The target is a bacterial acetyltransferase of the GNAT family.

Target sequence: MAVLAFQTATDAELDTIQTFVDSLYEIQTSSGNGRADIRLTFKEFSAHPEKGQIVSFKFDDHLCGYAIVVFFWSNEYRGNVLEIDELFVKPEYRRKKIAKSFFDWLEEEHHSAGWALQVSPDNLTACKFYSKLGFKETPSNYLFKDSIDDDFQRTLTKE

Starting minibinder sequence: QSRFDLEELAGDLRPYARFEAEEWNGDRYVVFFYDDEDDDDVAKVVEFKDKAEFEEFLELLRRR

Predicted starting complex, target first:
């Protein structure tokens, strides 16, 4: 029996999961050059588990991927929304329906008012996959304002 | 030339076991190809800029 397992990531898994994070960001051509650091996220979610969860993916006991799920309250949907912030499956595991199984598991694991994610419109394969899962485009744009330099300097001088 | 390129593309992609054609938001035209009838993993994808090319491509694909 092939065993596909999803569980909260453990400290022992973080070095391997970081290699998955690095692979995901190499594919996406990350802007800004800041390196995503799974250990910082692990520390944050350990202290504040209501903020999110790192999920490890295992196929026959081999780590084959991960996801970061973020939780937030939505006034519009009158409940918590599950946002898939990061999702990566190693290329050699793609034909095993791991991502589909992850969404099935996540739905059973968490009760939510809805699901959210961002996907590049140029990633046609991912767009097709999410459309089959029932995701629909929203009319809103996602906008981001960088505050790292200002916040860092103000934190240093204020402390 | 556009038509010759479409015939060559359709010929190259016709051997796939199955395809699904999508029109998204009335302005994106995409065809997904699969290695076998039961596979949900996309093997190849092609996008067209306008509906006329998309419909011509689909017609060429169905010509066996």
């Amino acid at each position: 029996m092939a065993v596909l397992a999803f569980q909260t990531a453990t400290d022992a898994e973080l070095d391997t999961i970081q290699t998955f994070v690095d692979s995901l960001y190499e594919i996406q051509t990350s802007s800004g050059n800041g390196r995503a650091d799974i250990r910082l996220t692990f520390k944050e979610f350990s202290a504040h588990p209501e903020k999110g969860q790192i999920v490890s993916f295992k196929f026959d006991d081999h780590l084959c991927g991960y996801a970061i799920v973020v939780f937030f309250w939505s006034n519009e949907y009158r409940g918590n929304v599950l946002e898939i912030d990061e999702l990566f499956v190693k290329p050699e595991y793609r034909r095993k329906k791991i991502a589909k199984s992850f969404f099935d598991w996540l739905e059973e694991e968490h009760h939510s008012a809805g699901w959210a994610l961002q996907v590049s419109p140029d990633n046609l394969t991912a767009c097709k996959f999410y459309s089959k899962l029932g995701f629909k485009e929203t009319p809103s744009n996602y906008l981001f304002k960088d505050s790292i330099d200002d916040d860092f300097q103000r934190t240093l001088t204020k402390e | 030339q556009s038509r010759f390129d479409l015939e060559e593309l359709a010929g190259d992609l016709r051997p796939y076991a199955r395809f699904e054609a999508e029109e998204w938001n009335g302005d994106r035209y995409v065809v997904f190809f699969y290695d076998d009838e039961d596979d949900d993993d996309v093997a190849k994808v092609v996008e067209f800029k306008d509906k006329a090319e998309f419909e011509e491509f689909l017609e060429l694909l169905r010509r066996r």

Every structure and outcome described here was predicted by computer, and none has been confirmed by experiment.

## Design 1: E22→D and V45→A

Under E22→D and V45→A, the predicted interface became stronger. On the binder's first strand, the shorter aspartate kept the salt bridge to target K128 but no longer rested against that lysine. On the third strand, alanine still met target L124, and binder V30 now joined it there. Trimming side chains may have let the sheet settle closer, though neither change was tested alone. Both were carried forward.

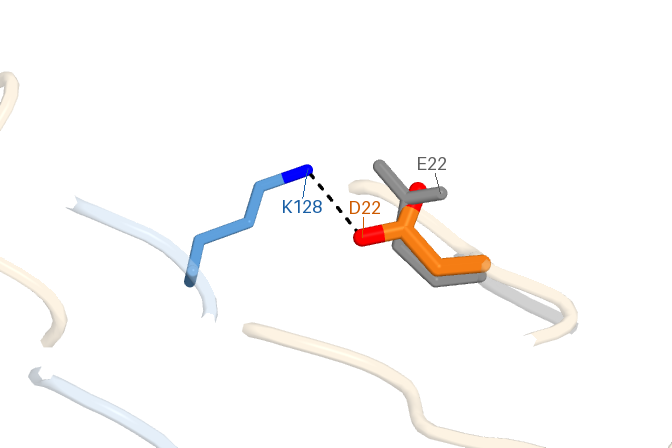
E22→D beside target K128, with the old side chain in gray, the new one in orange and the target in blue. Only one of the repeated predictions is pictured each time, with dashes for its possible hydrogen bonds; the text counts only contacts that most of the models share.

## Design 2: E20→N and D40→N

When E20→N and D40→N were applied, modelled contact with the target weakened, and both were dropped. Binder E20, on the first strand, had formed salt bridges with target K128 and K132, while loop residue D40 had grazed target K97 and K132. The variant could not be placed reliably. Removing two negative charges beside these lysines probably cost attraction, but the share of each change is unknown.

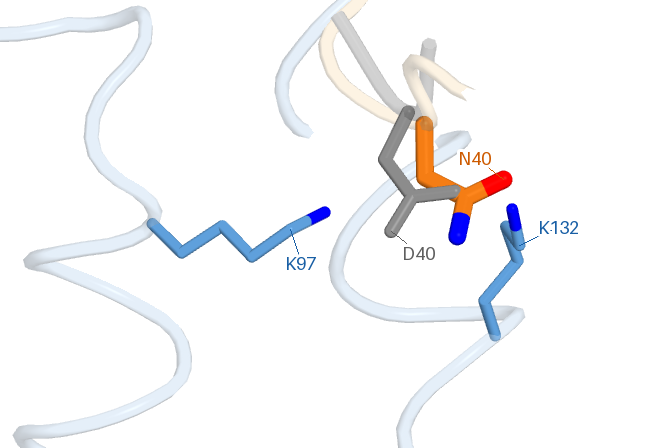
D40→N with target K97 and K132.

## Design 3: V42→L

Carrying V42→L, the binder was predicted to attach less firmly, so valine stayed. This loop residue had made only light contact with target T125 and K128, and leucine left the binding arrangement uncertain. Both side chains are hydrophobic, which points to leucine's extra length or different branching as the likely problem.

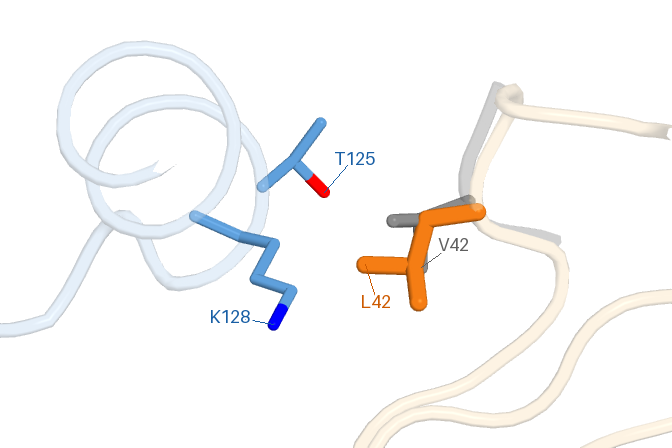
V42→L with target T125 and K128.

## Design 4: V30→Y

The bottom line on V30→Y was much poorer predicted binding, and it was discarded. Valine on the binder's second strand had nestled against target L124, a natural pairing of two aliphatic side chains. No dependable complex emerged with tyrosine, whose large ring may have held the sheet away from the target helix.

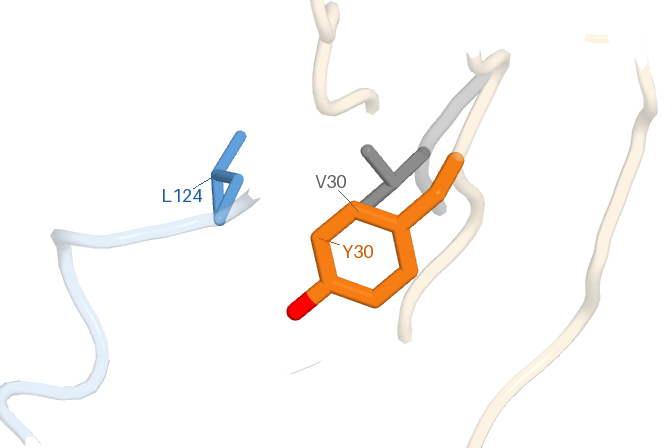
V30→Y with target L124.

## Design 5: D22→R

The D22→R variant was expected to bind far less tightly than the best design so far. Binder D22 had formed a salt bridge with target K128, and with arginine the binder had no clear placement. A long, positive side chain facing a lysine plausibly turned attraction into repulsion. Aspartate was retained.

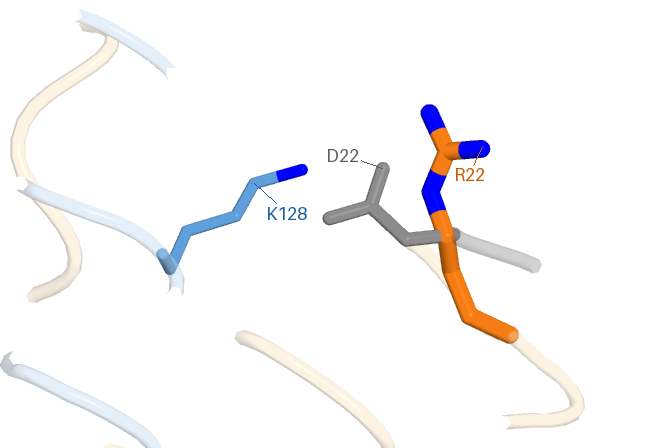
D22→R with target K128.

## Design 6: V42→F and A45→E

Under V42→F and A45→E, the modelled interface became much weaker, and neither was kept. Binder V42 had brushed target T125 and K128, and binder A45 had sat against target L124. The new contacts were too uncertain to read. A bulky ring in the loop, a charge beside a hydrophobic leucine, or both could have been responsible.

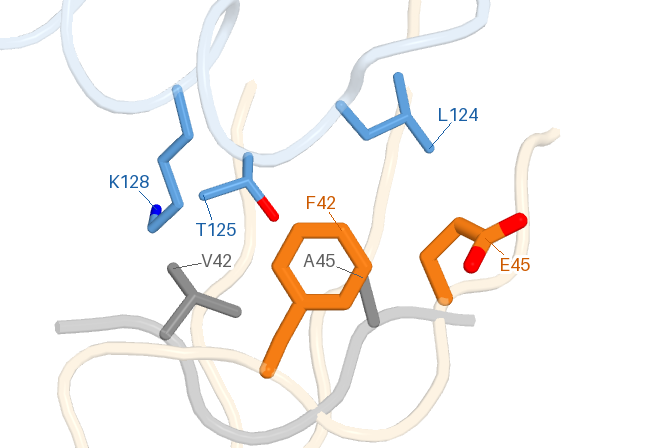
V42→F and A45→E with target L124, T125 and K128.

## Design 7: D35→E

When D35→E was applied, predicted binding persisted essentially unchanged. Either acid at this binder loop position formed a salt bridge with target R95, whose long, flexible side chain could presumably accommodate the extra methylene. The best design so far kept its aspartate.

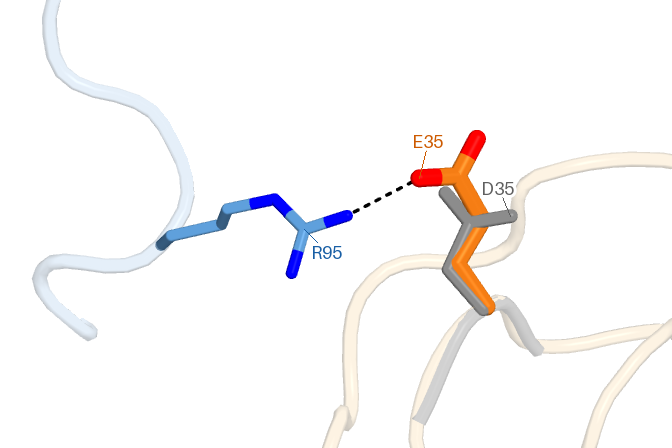
D35→E with target R95.

## Design 8: R28→K and Y34→F

Carrying R28→K and Y34→F, both on its second strand, the binder was expected to hold on less firmly. R28 had lain against target P121 and hydrogen-bonded to its backbone, while Y34 had only skimmed target K128 and K132. The variant gave no trustworthy arrangement. Lysine lacks arginine's flat, hydrogen-bonding guanidinium group and phenylalanine lacks tyrosine's hydroxyl, so either loss could have mattered. Both changes were dropped.

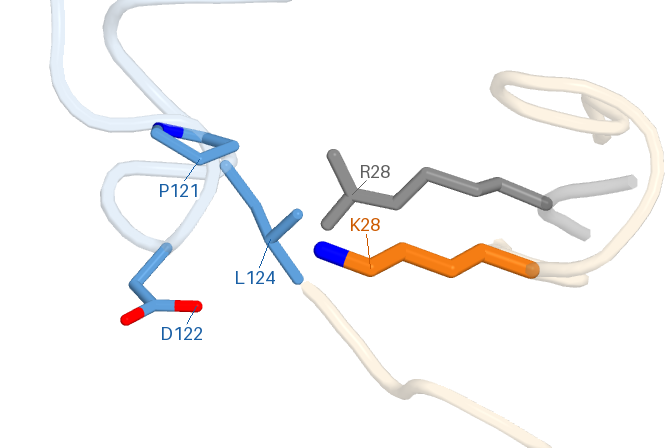
R28→K with target P121, D122 and L124.

## Design 9: D40→K

For D40→K, the computed verdict was poorer binding, and aspartate stayed. Binder D40 had been just within reach of target K97 and K132, and the lysine variant could not be positioned with confidence. Together with design 2, this suggested that negative charge is useful near these lysines even when direct contact is slight.

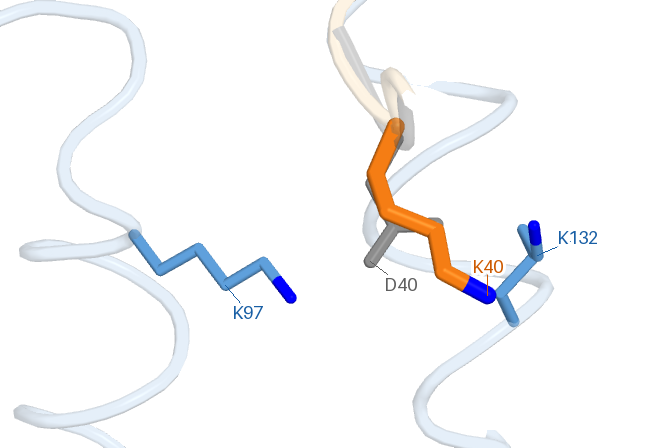
D40→K with target K97 and K132.

## Design 10: V42→P

The V42→P variant was predicted to bind more tightly than the best design so far, and it took over that role. Where valine had merely grazed target T125 and K128, proline pressed against both, reached target F129 and made a backbone hydrogen bond to target R94. Nearby, binder D40 gained contact with target K132, and binder D41 with target F129.

There were losses too. Binder N25 gave up its hydrogen bond to target E137, and binder R28 and V30 stopped leaning on target P121 and L124, respectively. Proline is compact and restricts the backbone, so it may have held the loop in a shape that outweighed those losses.

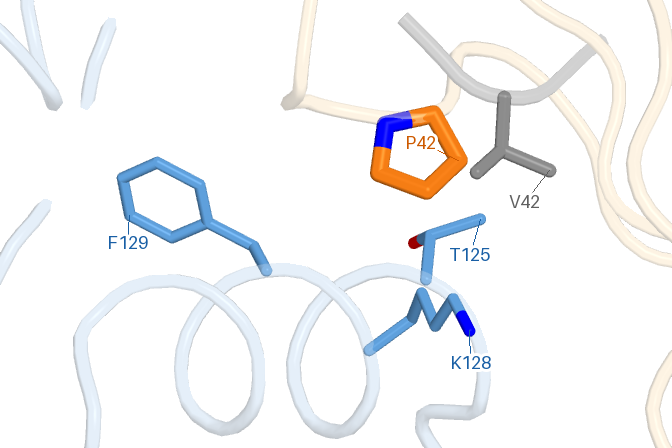
V42→P with target T125, K128 and F129.

## Design 11: D41→W

Under D41→W, the computed interface grew stronger, and the change was kept. Aspartate in this binder loop had formed a salt bridge with target R94 and touched target F129. Tryptophan gave up the bridge but fitted against target A99, T125, A126 and F129, with a hydrogen bond to T125. Its broad ring and single polar NH seem well matched to this largely nonpolar patch.

The rest of the loop adjusted. Binder D38 gained a backbone hydrogen bond to target K97, while binder D40 traded its packing and salt bridge with target K132 for contact with target K100 and F129.

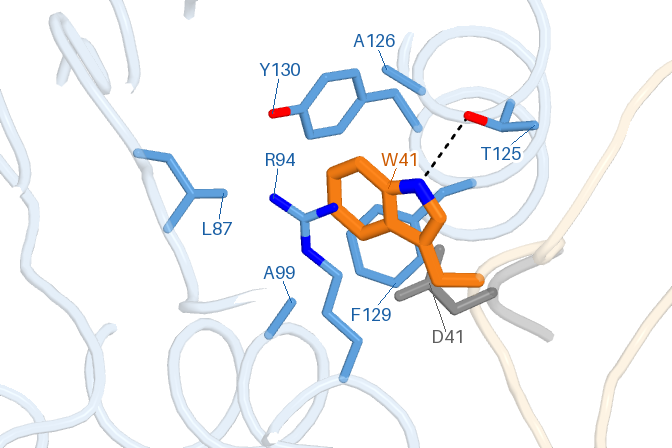
D41→W among target residues including R94, A99, T125, A126 and F129.

## Design 12: W41→E

When W41→E was applied, predicted contact with the target weakened, so tryptophan remained. Glutamate still touched target F129 but lost target A99, T125 and A126, along with the hydrogen bond. Two acids had now fared worse than tryptophan here, supporting the idea that this patch rewards broad nonpolar coverage.

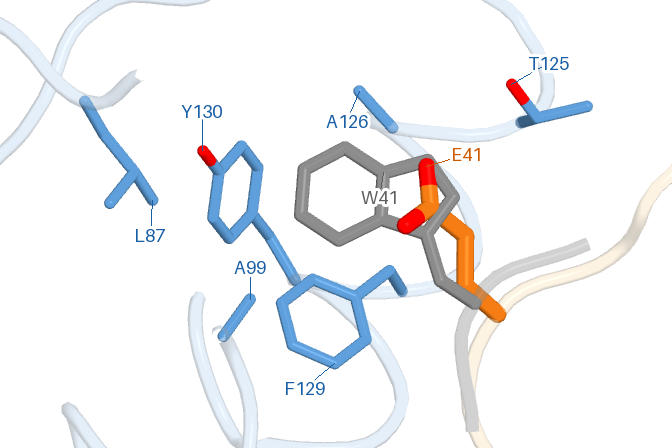
W41→E among target residues including A99, T125, A126 and F129.

## Design 13: K44→Y

Carrying K44→Y, the binder was modelled as attaching with about equal firmness. Lysine and tyrosine alike made only glancing contact with target T125, so this third-strand position was probably too peripheral for the difference to matter. The change was not adopted.

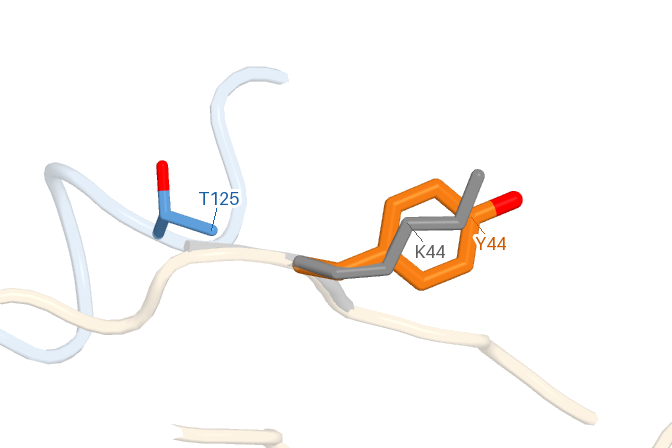
K44→Y with target T125.

## Design 14: F32→R

The upshot of F32→R was far poorer predicted binding, and it was rejected. Phenylalanine on the binder's second strand had rested against target L124 and K128, whereas the arginine variant found no convincing fit. A large positive side chain would likely suit neither the hydrophobic leucine nor the like-charged lysine.

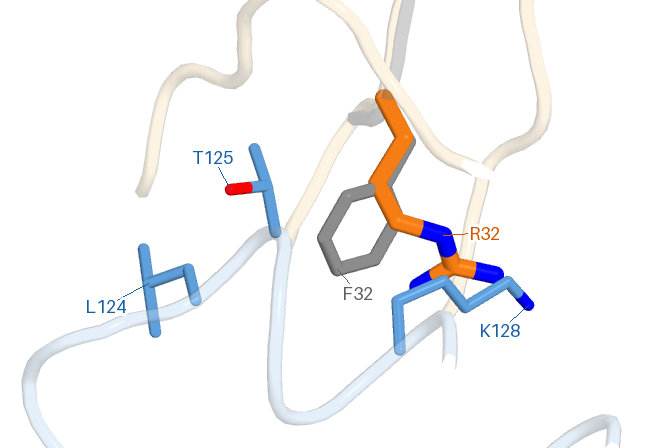
F32→R, with the variant laid onto the earlier design's pose, beside target L124, T125 and K128.

## Design 15: F32→Y and P42→K

The variant with F32→Y and P42→K was expected to bind much less tightly than the best design so far. Binder F32 had contacted target L124 and K128, and binder P42 had contacted target T125 and K128. Their replacements could not be located reliably. Lysine removed proline's constraint and added positive charge near target K128, while tyrosine's hydroxyl may have crowded the interface. Either could explain the result, and neither was kept.

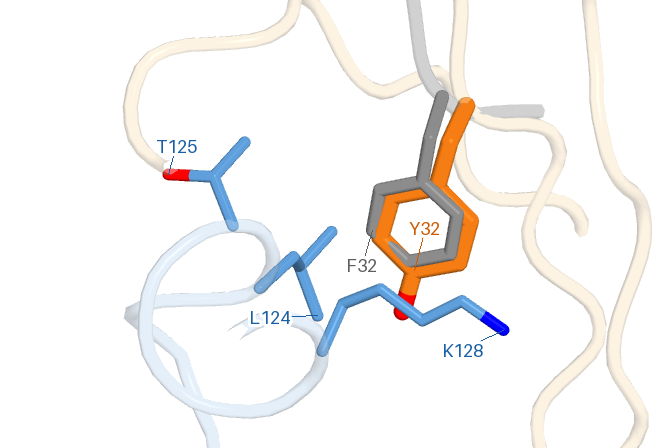
F32→Y with target L124, T125 and K128.

## Design 16: D35→E

Under D35→E, now tried with binder W41 and P42 in place, the predicted interface became neither clearly stronger nor weaker. Both acids lay against target R95 and formed a salt bridge with it, so the extra length added no new kind of contact. Aspartate stayed.

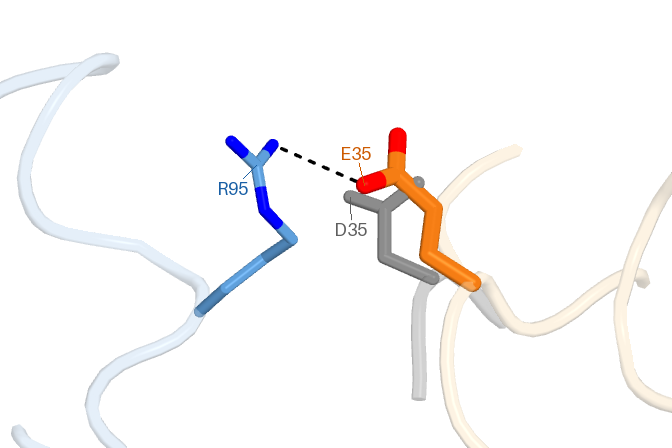
D35→E beside target R95.

## Design 17: P42→H

When P42→H was applied, the modelled grip on the target weakened, and proline was retained. Histidine left target T125 and K128 and leaned on target R94 instead. Binder V30, F32 and D36 picked up contacts with target L124, T125 and R95, respectively. However, the hydrogen bonds from binder D38 and W41 disappeared, as did the contact between binder D40 and target K100. As with the other larger residues tried here, the loop may have been unable to seat as well.

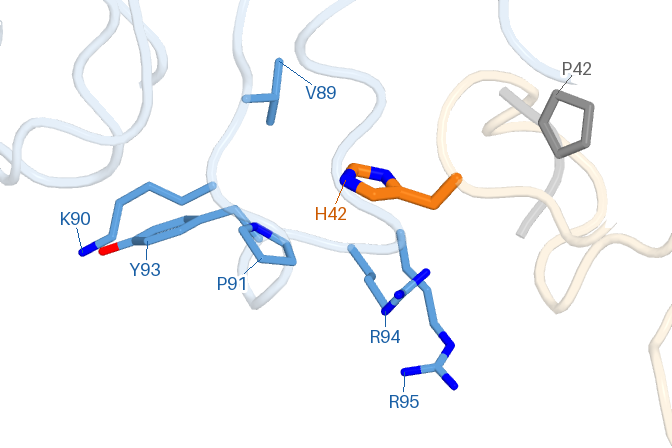
P42→H, with the old binder laid onto the new pose, near target residues including Y93, R94 and R95.

## Design 18: N25→P and F32→S

Carrying N25→P and F32→S, the binder was predicted to attach more firmly, and both changes were kept. Binder loop position 25 had no lasting contact with the target before or after. Serine at binder position 32 still touched target K128 but let go of target L124. Meanwhile, binder E20 and D22 closed in on target K128 and binder E47 met target L124, although binder D35 lost its salt bridge to target R95.

A small serine may have let the sheet approach more closely, or proline may have steadied the binder's fold. The two changes were not tested separately, so neither can claim the gain.

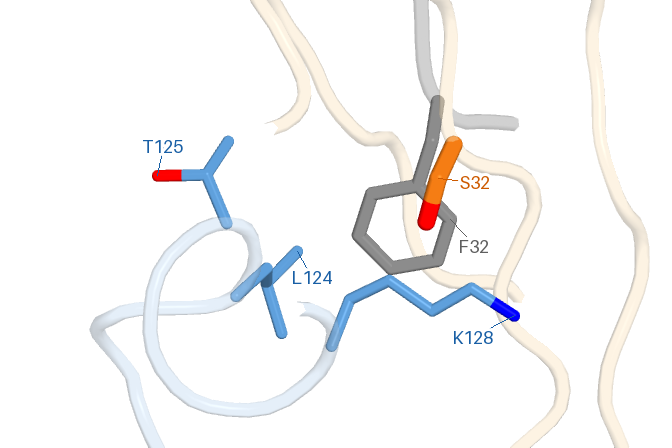
F32→S with target L124, T125 and K128.

## Design 19: D35→E

The bottom line on D35→E in this new setting was that predicted binding was essentially unaffected, so it was not adopted. Aspartate had scarcely reached target R95, whereas glutamate lay against it and formed a salt bridge, and binder D39 gained a bridge to the same arginine. The contacts do not explain why these additions brought no benefit.

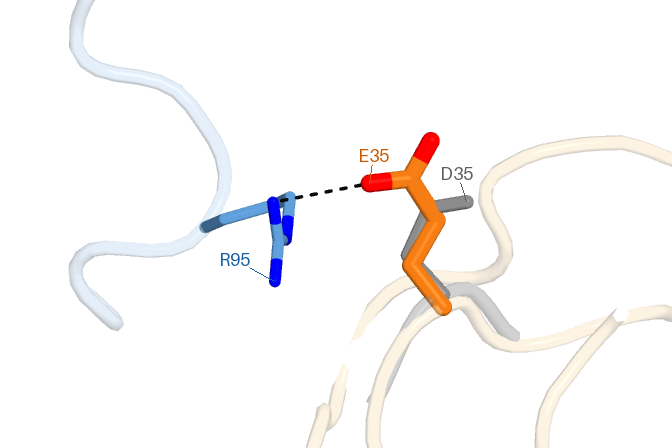
D35→E next to target R95.

## The best design and what the target wants

Design 18 was the best overall, combining E22→D, N25→P, F32→S, D41→W, V42→P and V45→A. It was predicted to bind far better than the starting minibinder, and its interface was modelled with confidence.

Final sequence: QSRFDLEELAGDLRPYARFEADEWPGDRYVVSFYDDEDDDWPAKAVEFKDKAEFEEFLELLRRR

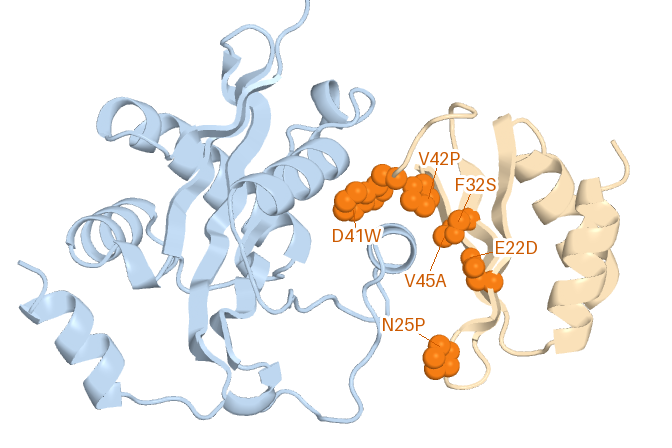
The whole final complex, with the target in pale blue, the binder in pale orange and the side chains that differ from the start as orange spheres.

The predictions favor a binder loop with a large aromatic residue next to a compact, rigid one: W41 covering target A99, T125, A126 and F129, and P42 against target T125 and K128. They also favor acids facing the target's lysines, with binder E20 pairing with target K128 and K132, binder D22 with target K128, and binder D40 with target K97.

Across the binder's sheet, the favored design had small side chains in V30, S32 and A45, though the last two each arrived with another change. It also retained binder R28 at target P121, binder W24 against target C127 and K128, and binder E47 against target L124. W24 and E47 were never varied, and the changes tried at binder positions 35 and 44 made little difference.

The predictions argue against positive charge at binder positions 22, 32 and 40, a bulky ring at 30, an acid in place of tryptophan at 41, and larger side chains in place of proline at 42.